Side-chain changes in a minibinder designed against GDP-mannose pyrophosphatase

The target was GDP-mannose pyrophosphatase, with the sequence: MNAPEQAFQILLETPFFNVIKRGKYFIVTEEHEVNAAVILARNTEGQYLMVQHYRGAIDQDSLELPRGGRKPNETLLETARRELLEETGYIAQSWSFLGKVHTNTSLIRSSVEVYLAVEAVQVTTQTDGETKGTLVYSEEEMKGLIRAGKITDAHTLSAWAMR

The starting design had the sequence: NSKEVIRAFVEAHAVYDKVRNTVKSIRKKRGKDPEADRLGKEGEDIIRKAVGSSDADKSRIYRKQLLAVYAQAKAHNAQ

Predicted starting complex, target first:
């Protein structure tokens, strides 16, 4: 019987992630192996729901699909429903799982799950600190934004490819 | 049916919006307020369960729970 050992050294601890060294690999780890849900959401007119976030890591506003991390005792689908409501003020009754994404396989251990939500409807305009609401784009507008390099978030581009 | 589910959730969420607006008003008036924070958290936990359920009857139950939280928040705001 083999006793597989994955000897590793914690190089950095933060409230949000750790950096470890395992053999020759430097790895970012997070609390959950599947750490977040990404929501590819369409309203009743077939338009995609997008949000704009300032991303301190790149010092830019980023146009992205809504996404967020798990809370204790949530399934990833429950995370997806909650994050769609919190970030956009929308709910949907039709949900399907599209797949799993690793955004950087040479560095980041955790993955995210991608969900399709259709016939989404707005139930509130009060969202997480945003007062200007959700941005909506047709499929052709989304293709144009991507072609023009206006969307650079790997979660968003990967989810789009899975549509 | 989906229209009934959406309608029930919208009604529950409208009560939740009243709770968080009342908590916000208390914090603006008084600053740090542990009871307002507790009520805000309780309301958030209830609406989180409602969105997870996608069930009209459950949304109506959660709306009643939110009305109780709202009544407490209003009473606290009035002191």
């Amino acid at each position: 019987m083999n006793a597989p050992e994955q000897a590793f050294q914690i190089l950095l601890e933060t409230p949000f992630f750790n950096v470890i060294k395992r053999g020759k690999y430097f790895i970012v780890t997070e609390e959950h192996e599947v750490n977040a849900a990404v929501i590819l959401a369409r309203n009743t007119e077939g338009q995609y729901l997008m949000v704009q976030h300032y991303r301190g890591a790149i010092d830019q506003d980023s146009l992205e699909l809504p996404r967020g991390g798990r809370k204790p005792n949530e399934t990833l689908l429950e995370t997806a429903r909650r994050e769609l409501l919190e970030e956009t003020g929308y709910i949907a009754q039709s949900w399907s799982f599209l797949g799993k994404v690793h955004t950087n396989t040479s560095l980041i251990r955790s993955s995210v799950e991608v969900y399709l939500a259709v016939e989404a409807v707005q139930v509130t305009t009060q969202t997480d600190g945003e007062t200007k609401g959700t941005l909506v784009y047709s499929e052709e507008e989304m293709k144009g934004l991507i072609r023009a390099g206006k969307i650079t978030d790997a979660h968003t581009l990967s989810a789009w490819a899975m549509r | 049916n989906s229209k009934e589910v959406i309608r029930a959730f919208v009604e529950a969420h409208a009560v939740y919006d009243k709770v968080r607006n009342t908590v916000k008003s208390i914090r603006k008036k008084r600053g740090k307020d542990p009871e307002a924070d507790r009520l805000g958290k309780e309301g958030e936990d209830i609406i989180r369960k409602a969105v997870g359920s996608s069930d009209a009857d459950k949304s109506r139950i959660y709306r009643k729970q939110l009305l109780a939280v709202y009544a407490q928040a209003k009473a606290h705001n009035a002191q």

All structures and binding outcomes described here were computational predictions, and none was measured.

Trial 1. D17V, made in the starting design as the first template, was flagged for a predicted loss of affinity. D17, in the binder's first helix, had hydrogen-bonded to target T124 and rested against Q126. Valine cannot form that side-chain bond, which may explain the loss, although the variant could not be placed reliably on the target.

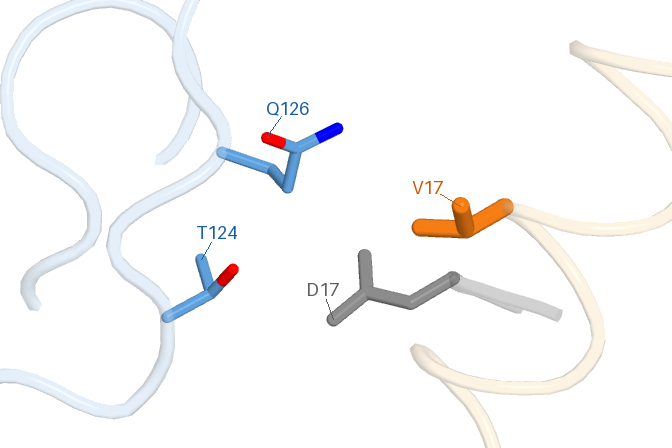
D17V near target T124 and Q126, with the old side chain in gray, the new one in orange and target residues in blue. These views use one predicted model apiece and draw its polar contacts as dashes; a bond that most other predictions lack is treated as absent in the text.

Trial 2. V10K appeared to leave the predicted affinity higher. At this first-helix position both side chains lay against target V123, lysine presumably through its hydrocarbon stem. Elsewhere, binder R48 stopped packing against target E74. These contacts did not explain the gain. The variant became the template.

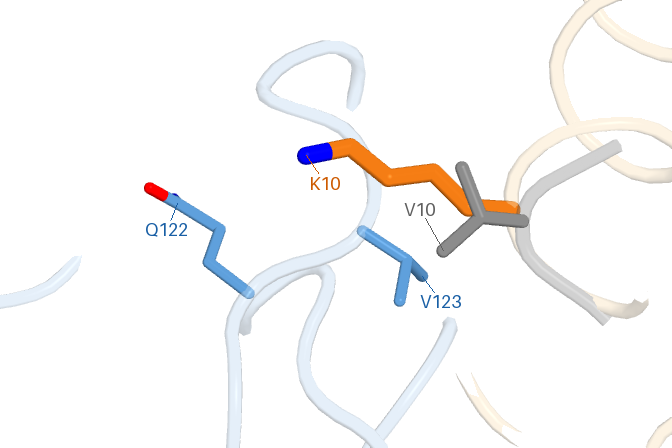
V10K beside target Q122 and V123.

Trial 3. The H13Y variant, built from the template, was modelled as the weaker binder. Tyrosine kept the histidine's contacts with target L85 and T124, and binder R20 gained a salt bridge to target D128. However, binder D17 lost its hold on target T124 and Q126, suggesting that the larger ring disturbed the next turn of the helix.

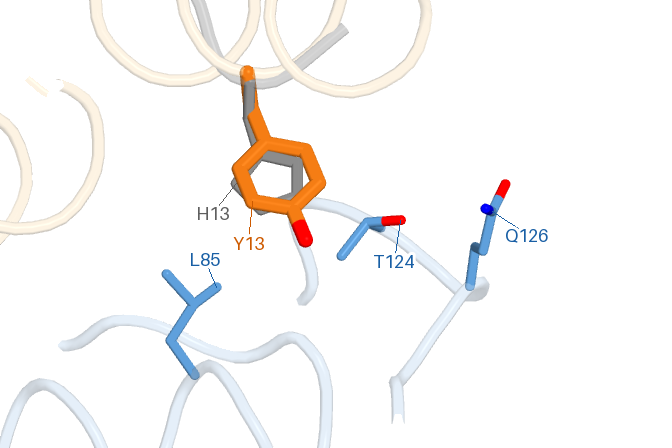
H13Y with target L85, T124 and Q126.

Trial 4. For R20V/N21Y, the prediction was much looser binding. Binder R20, further along the first helix, had lain against target Q126 and hydrogen-bonded to its backbone, while N21 had only grazed that residue. Neither replacement kept a steady contact. Losing the arginine's reach was a plausible cause, but the trial did not separate the two changes.

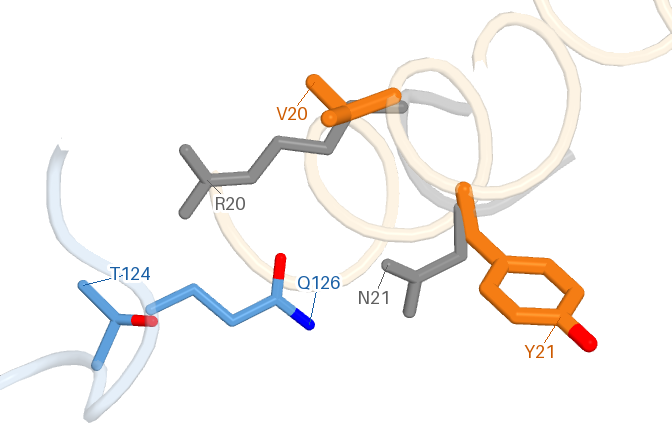
R20V/N21Y with target T124 and Q126.

Trial 5. S2N/F9L was marked by a predicted drop in affinity. Near the binder's N-terminus, N2 made fuller contact with target Q93 than serine had. Binder F9 had spanned target L85, I91 and V123, whereas leucine reached only I91, and several surrounding contacts shifted. Reduced coverage of this hydrophobic patch may have outweighed any gains, although neither change was tested alone.

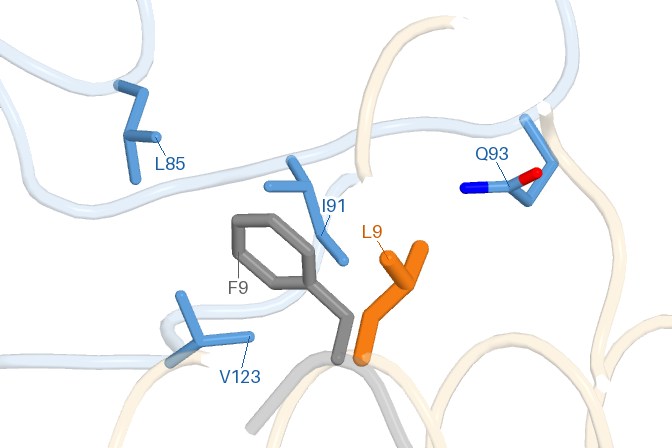
F9L with target L85, I91, Q93 and V123.

Trial 6. V51E seemed to leave the computed affinity about where it was. In the binder's second helix, valine's contact with target L85 gave way to a glutamate contact with R81, and binder E44 gained a salt bridge to target K71. The gains and losses may have cancelled, and the template was retained.

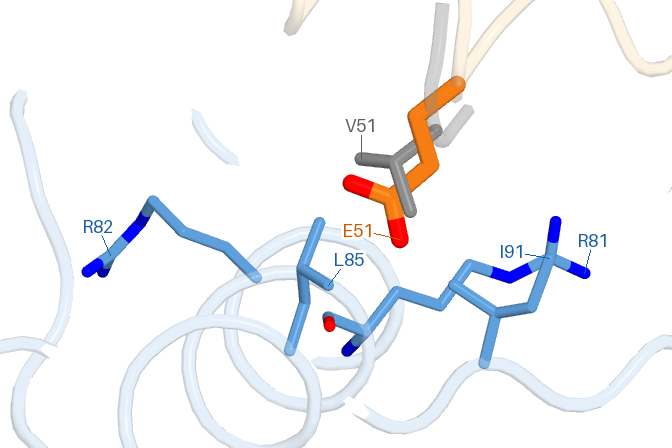
V51E among target R81, R82, L85 and I91.

Trial 7. Built from the same template, D17E was predicted to be the weaker binder. Glutamate preserved both the hydrogen bond to target T124 and the contact with Q126, but binder R20 lost its backbone hydrogen bond and packing at target Q126. The extra methylene thus seemed to be accommodated at a neighbour's expense.

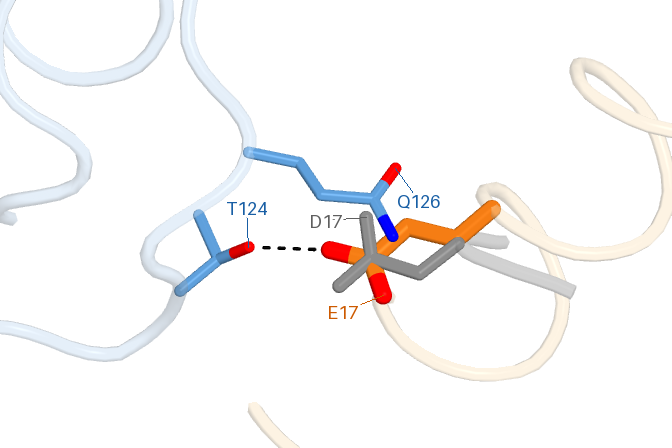
D17E beside target T124 and Q126.

Trial 8. As for K10N, the variant was expected to bind far more loosely. Binder K10 had rested on target V123, but no dependable binding arrangement emerged with asparagine. A short polar side chain may lack the nonpolar surface that both valine and lysine offered, though no new contacts were available to confirm this.

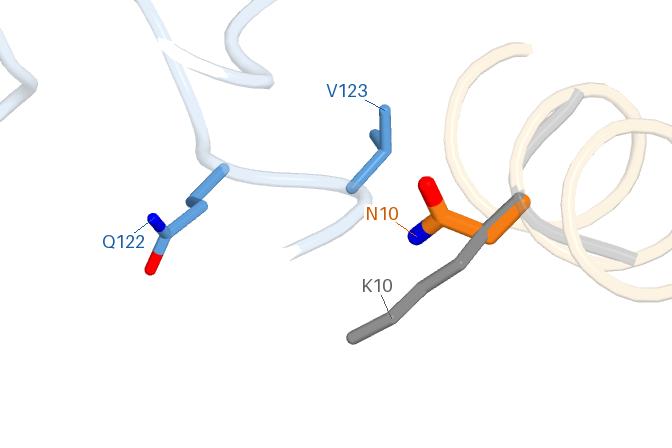
K10N laid onto the earlier design's pose, with target Q122 and V123.

Trial 9. F9Y was flagged for lower predicted affinity. Tyrosine retained the contacts with target I91 and V123 but lost L85, as leucine had. Its hydroxyl may have been poorly suited to this nonpolar patch, which only phenylalanine covered fully among the side chains tried.

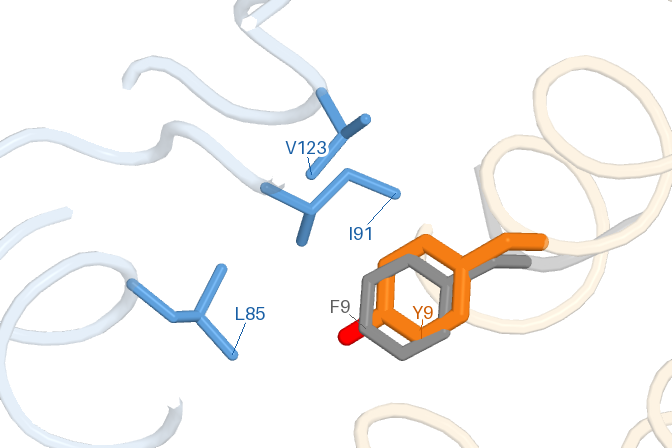
F9Y with target L85, I91 and V123.

Trial 10. D17S appeared to lower the modelled affinity. Serine made no lasting contact where aspartate had engaged target T124 and Q126, probably because it was too short. Together with the valine and glutamate variants, this suggested that both length and polarity mattered at binder position 17 in these templates.

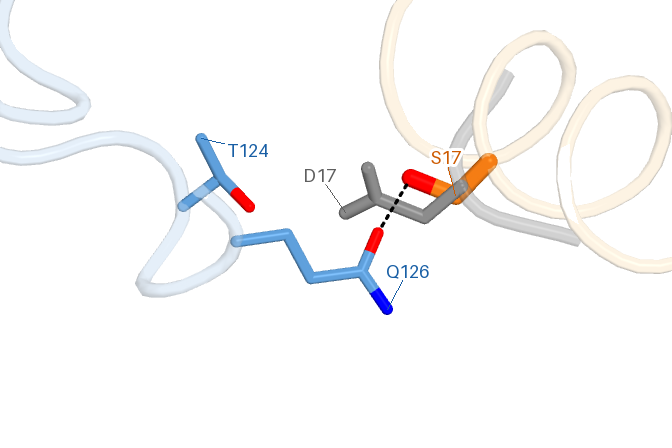
D17S with target T124 and Q126.

Trial 11. The R48D/S54M variant was computed to be a stronger binder than its template. In the second helix, R48 had sat near the like charges of target K71 and R82. Aspartate instead formed a salt bridge with K71 and still touched R82, although it lay near the acidic target E86. In the following binder loop, S54 had only brushed target Q93, whereas methionine settled against R81, I91 and Q93. Binder S2 and I6 also gained contacts, and R20 took over from D17 in bonding to target T124. Better charge pairing and added packing could each have contributed, and both changes were carried forward.

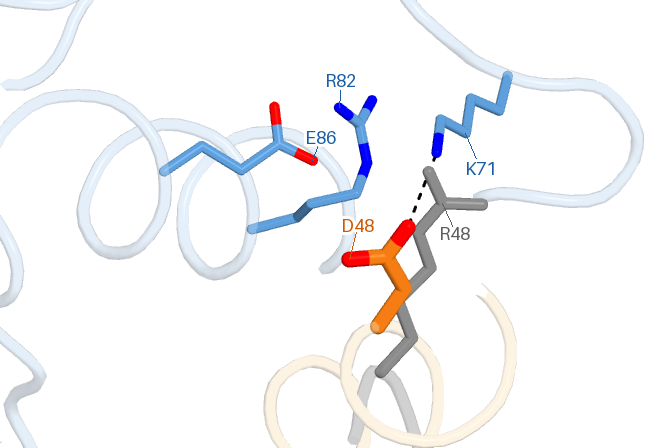
R48D with target K71, R82 and E86.

Trial 12. In the case of V51W, binding was predicted to be much looser. In the new template, binder V51 had nestled among R81, R82 and L85 on a target helix, while the tryptophan variant could not be positioned with confidence. Since glutamate had been tolerated earlier, excess bulk was a likely cause.

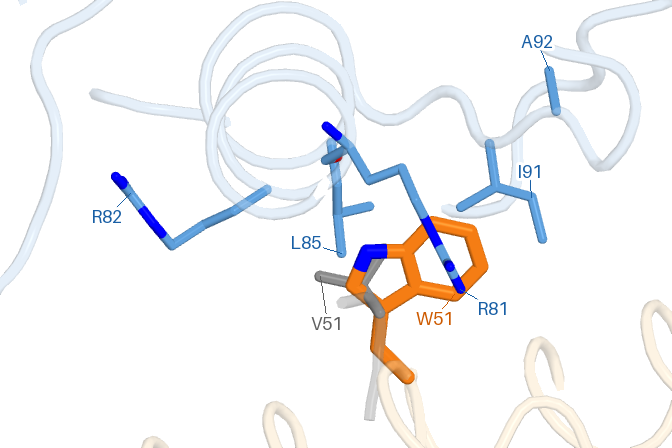
V51W with target R81, R82, L85, I91 and A92.

Trial 13. S2H/R20N registered a predicted loss of affinity. Histidine, like serine, lay against target Q93. Asparagine, however, lost the hydrogen bonds that binder R20 had made to target T124 and the Q126 backbone. This again hinted at a need for arginine's length, although position 20 was never changed alone.

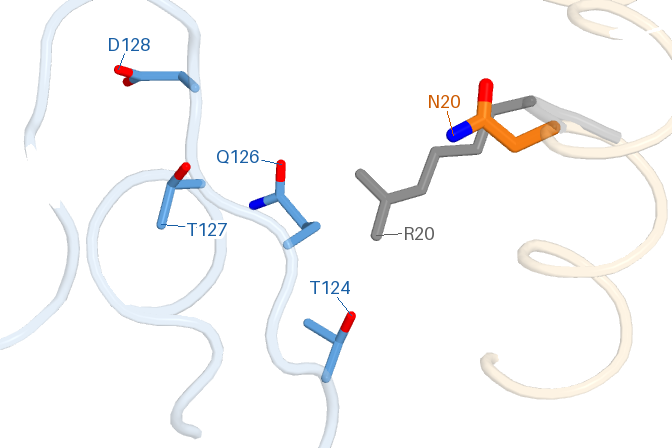
R20N with target T124, Q126, T127 and D128.

Trial 14. N21D seemed to leave the expected affinity lower. Binder N21 had made only glancing contact with target Q126, and aspartate made none consistently, but the adjacent R20 lost its hydrogen bonds to target T124 and Q126. The new negative charge may have drawn the arginine away from its partners.

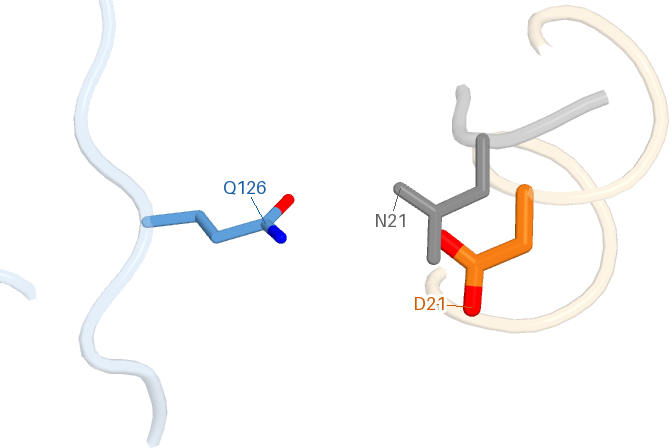
N21D with target Q126.

Trial 15. The I6A/D48L variant, derived from the template, was the weaker binder by prediction. In the first helix, I6 had pressed against target I91 and V121, which alanine scarcely reached. Leucine at binder position 48 kept the contact with target R82 but gave up the salt bridge to K71. The bond to target T124 also reverted from binder R20 to D17. Either change could have been responsible.

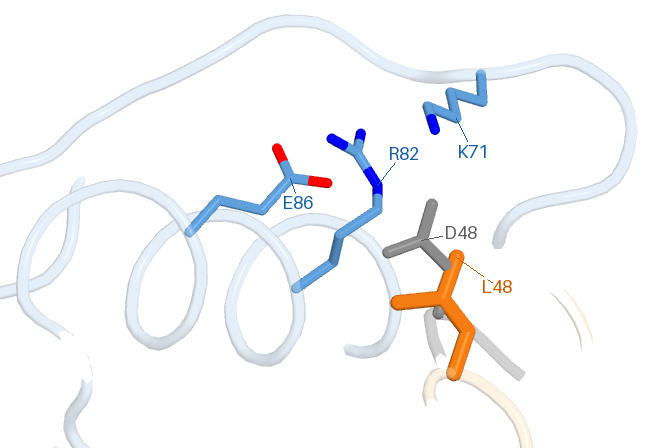
D48L with target K71, R82 and E86.

Trial 16. With E44K, the design was predicted to bind more tightly. In the second helix, E44 had faced the like charge of target E86. Lysine formed a salt bridge with E86 and touched target D128, and binder D48 no longer lay close to E86. Exchanging repulsion for attraction apparently outweighed the lysine's proximity to target K71, and the change was kept.

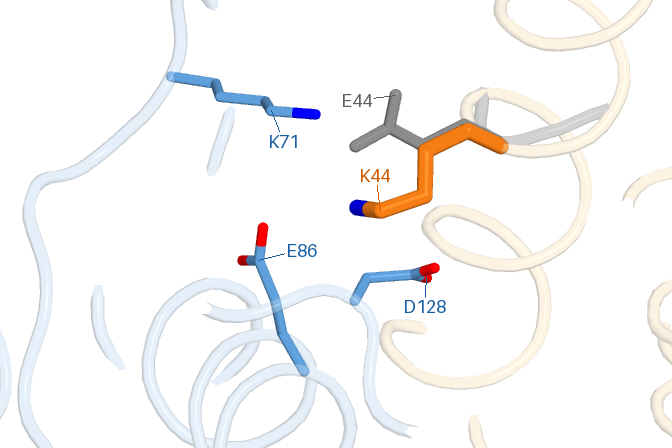
E44K with target K71, E86 and D128.

The best design overall carried V10K/E44K/R48D/S54M. It was predicted to bind far better than the starting design, and its interface was modelled with confidence.

Its sequence was: NSKEVIRAFKEAHAVYDKVRNTVKSIRKKRGKDPEADRLGKEGKDIIDKAVGSMDADKSRIYRKQLLAVYAQAKAHNAQ

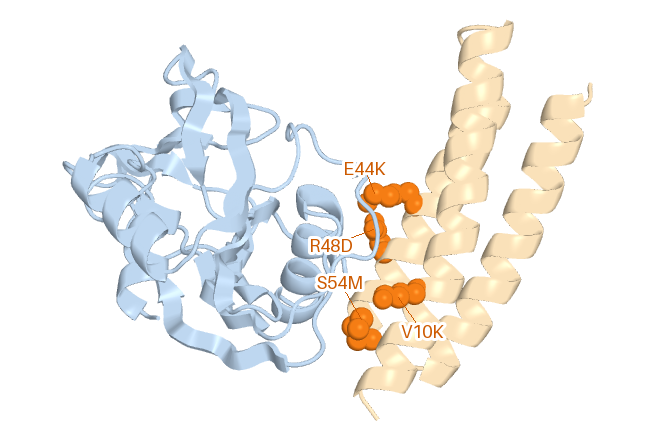
The whole final complex, with the target in pale blue, the binder in pale orange and side chains that differ from the start as orange spheres.

Against this target, the predictions favored a hydrophobic centre bordered by well-matched polar groups. Binder I6, F9 and H13 together covered target L85, I91, V121 and V123, with phenylalanine preferred at position 9 and histidine at 13. Lysine was the best of the side chains tried at position 10. Towards the target loop from T124 to D128, the favored binder residues were aspartate at 17, a long, hydrogen-bonding arginine at 20 and neutral asparagine at 21, with Y16 also bonding to target D128 in the final model.

On the binder's second helix, the predictions favored complementary charges, with K44 facing target E86 and D48 facing target K71, the latter introduced alongside M54 in the adjoining loop. Binder position 51 accepted valine or glutamate, and the backbone of G52 bonded to target R81. The predictions disfavored larger aromatic rings at binder positions 9 and 13, tryptophan at 51, a short polar residue at 10, like charges across the interface, and changes that pulled R20 away from the target.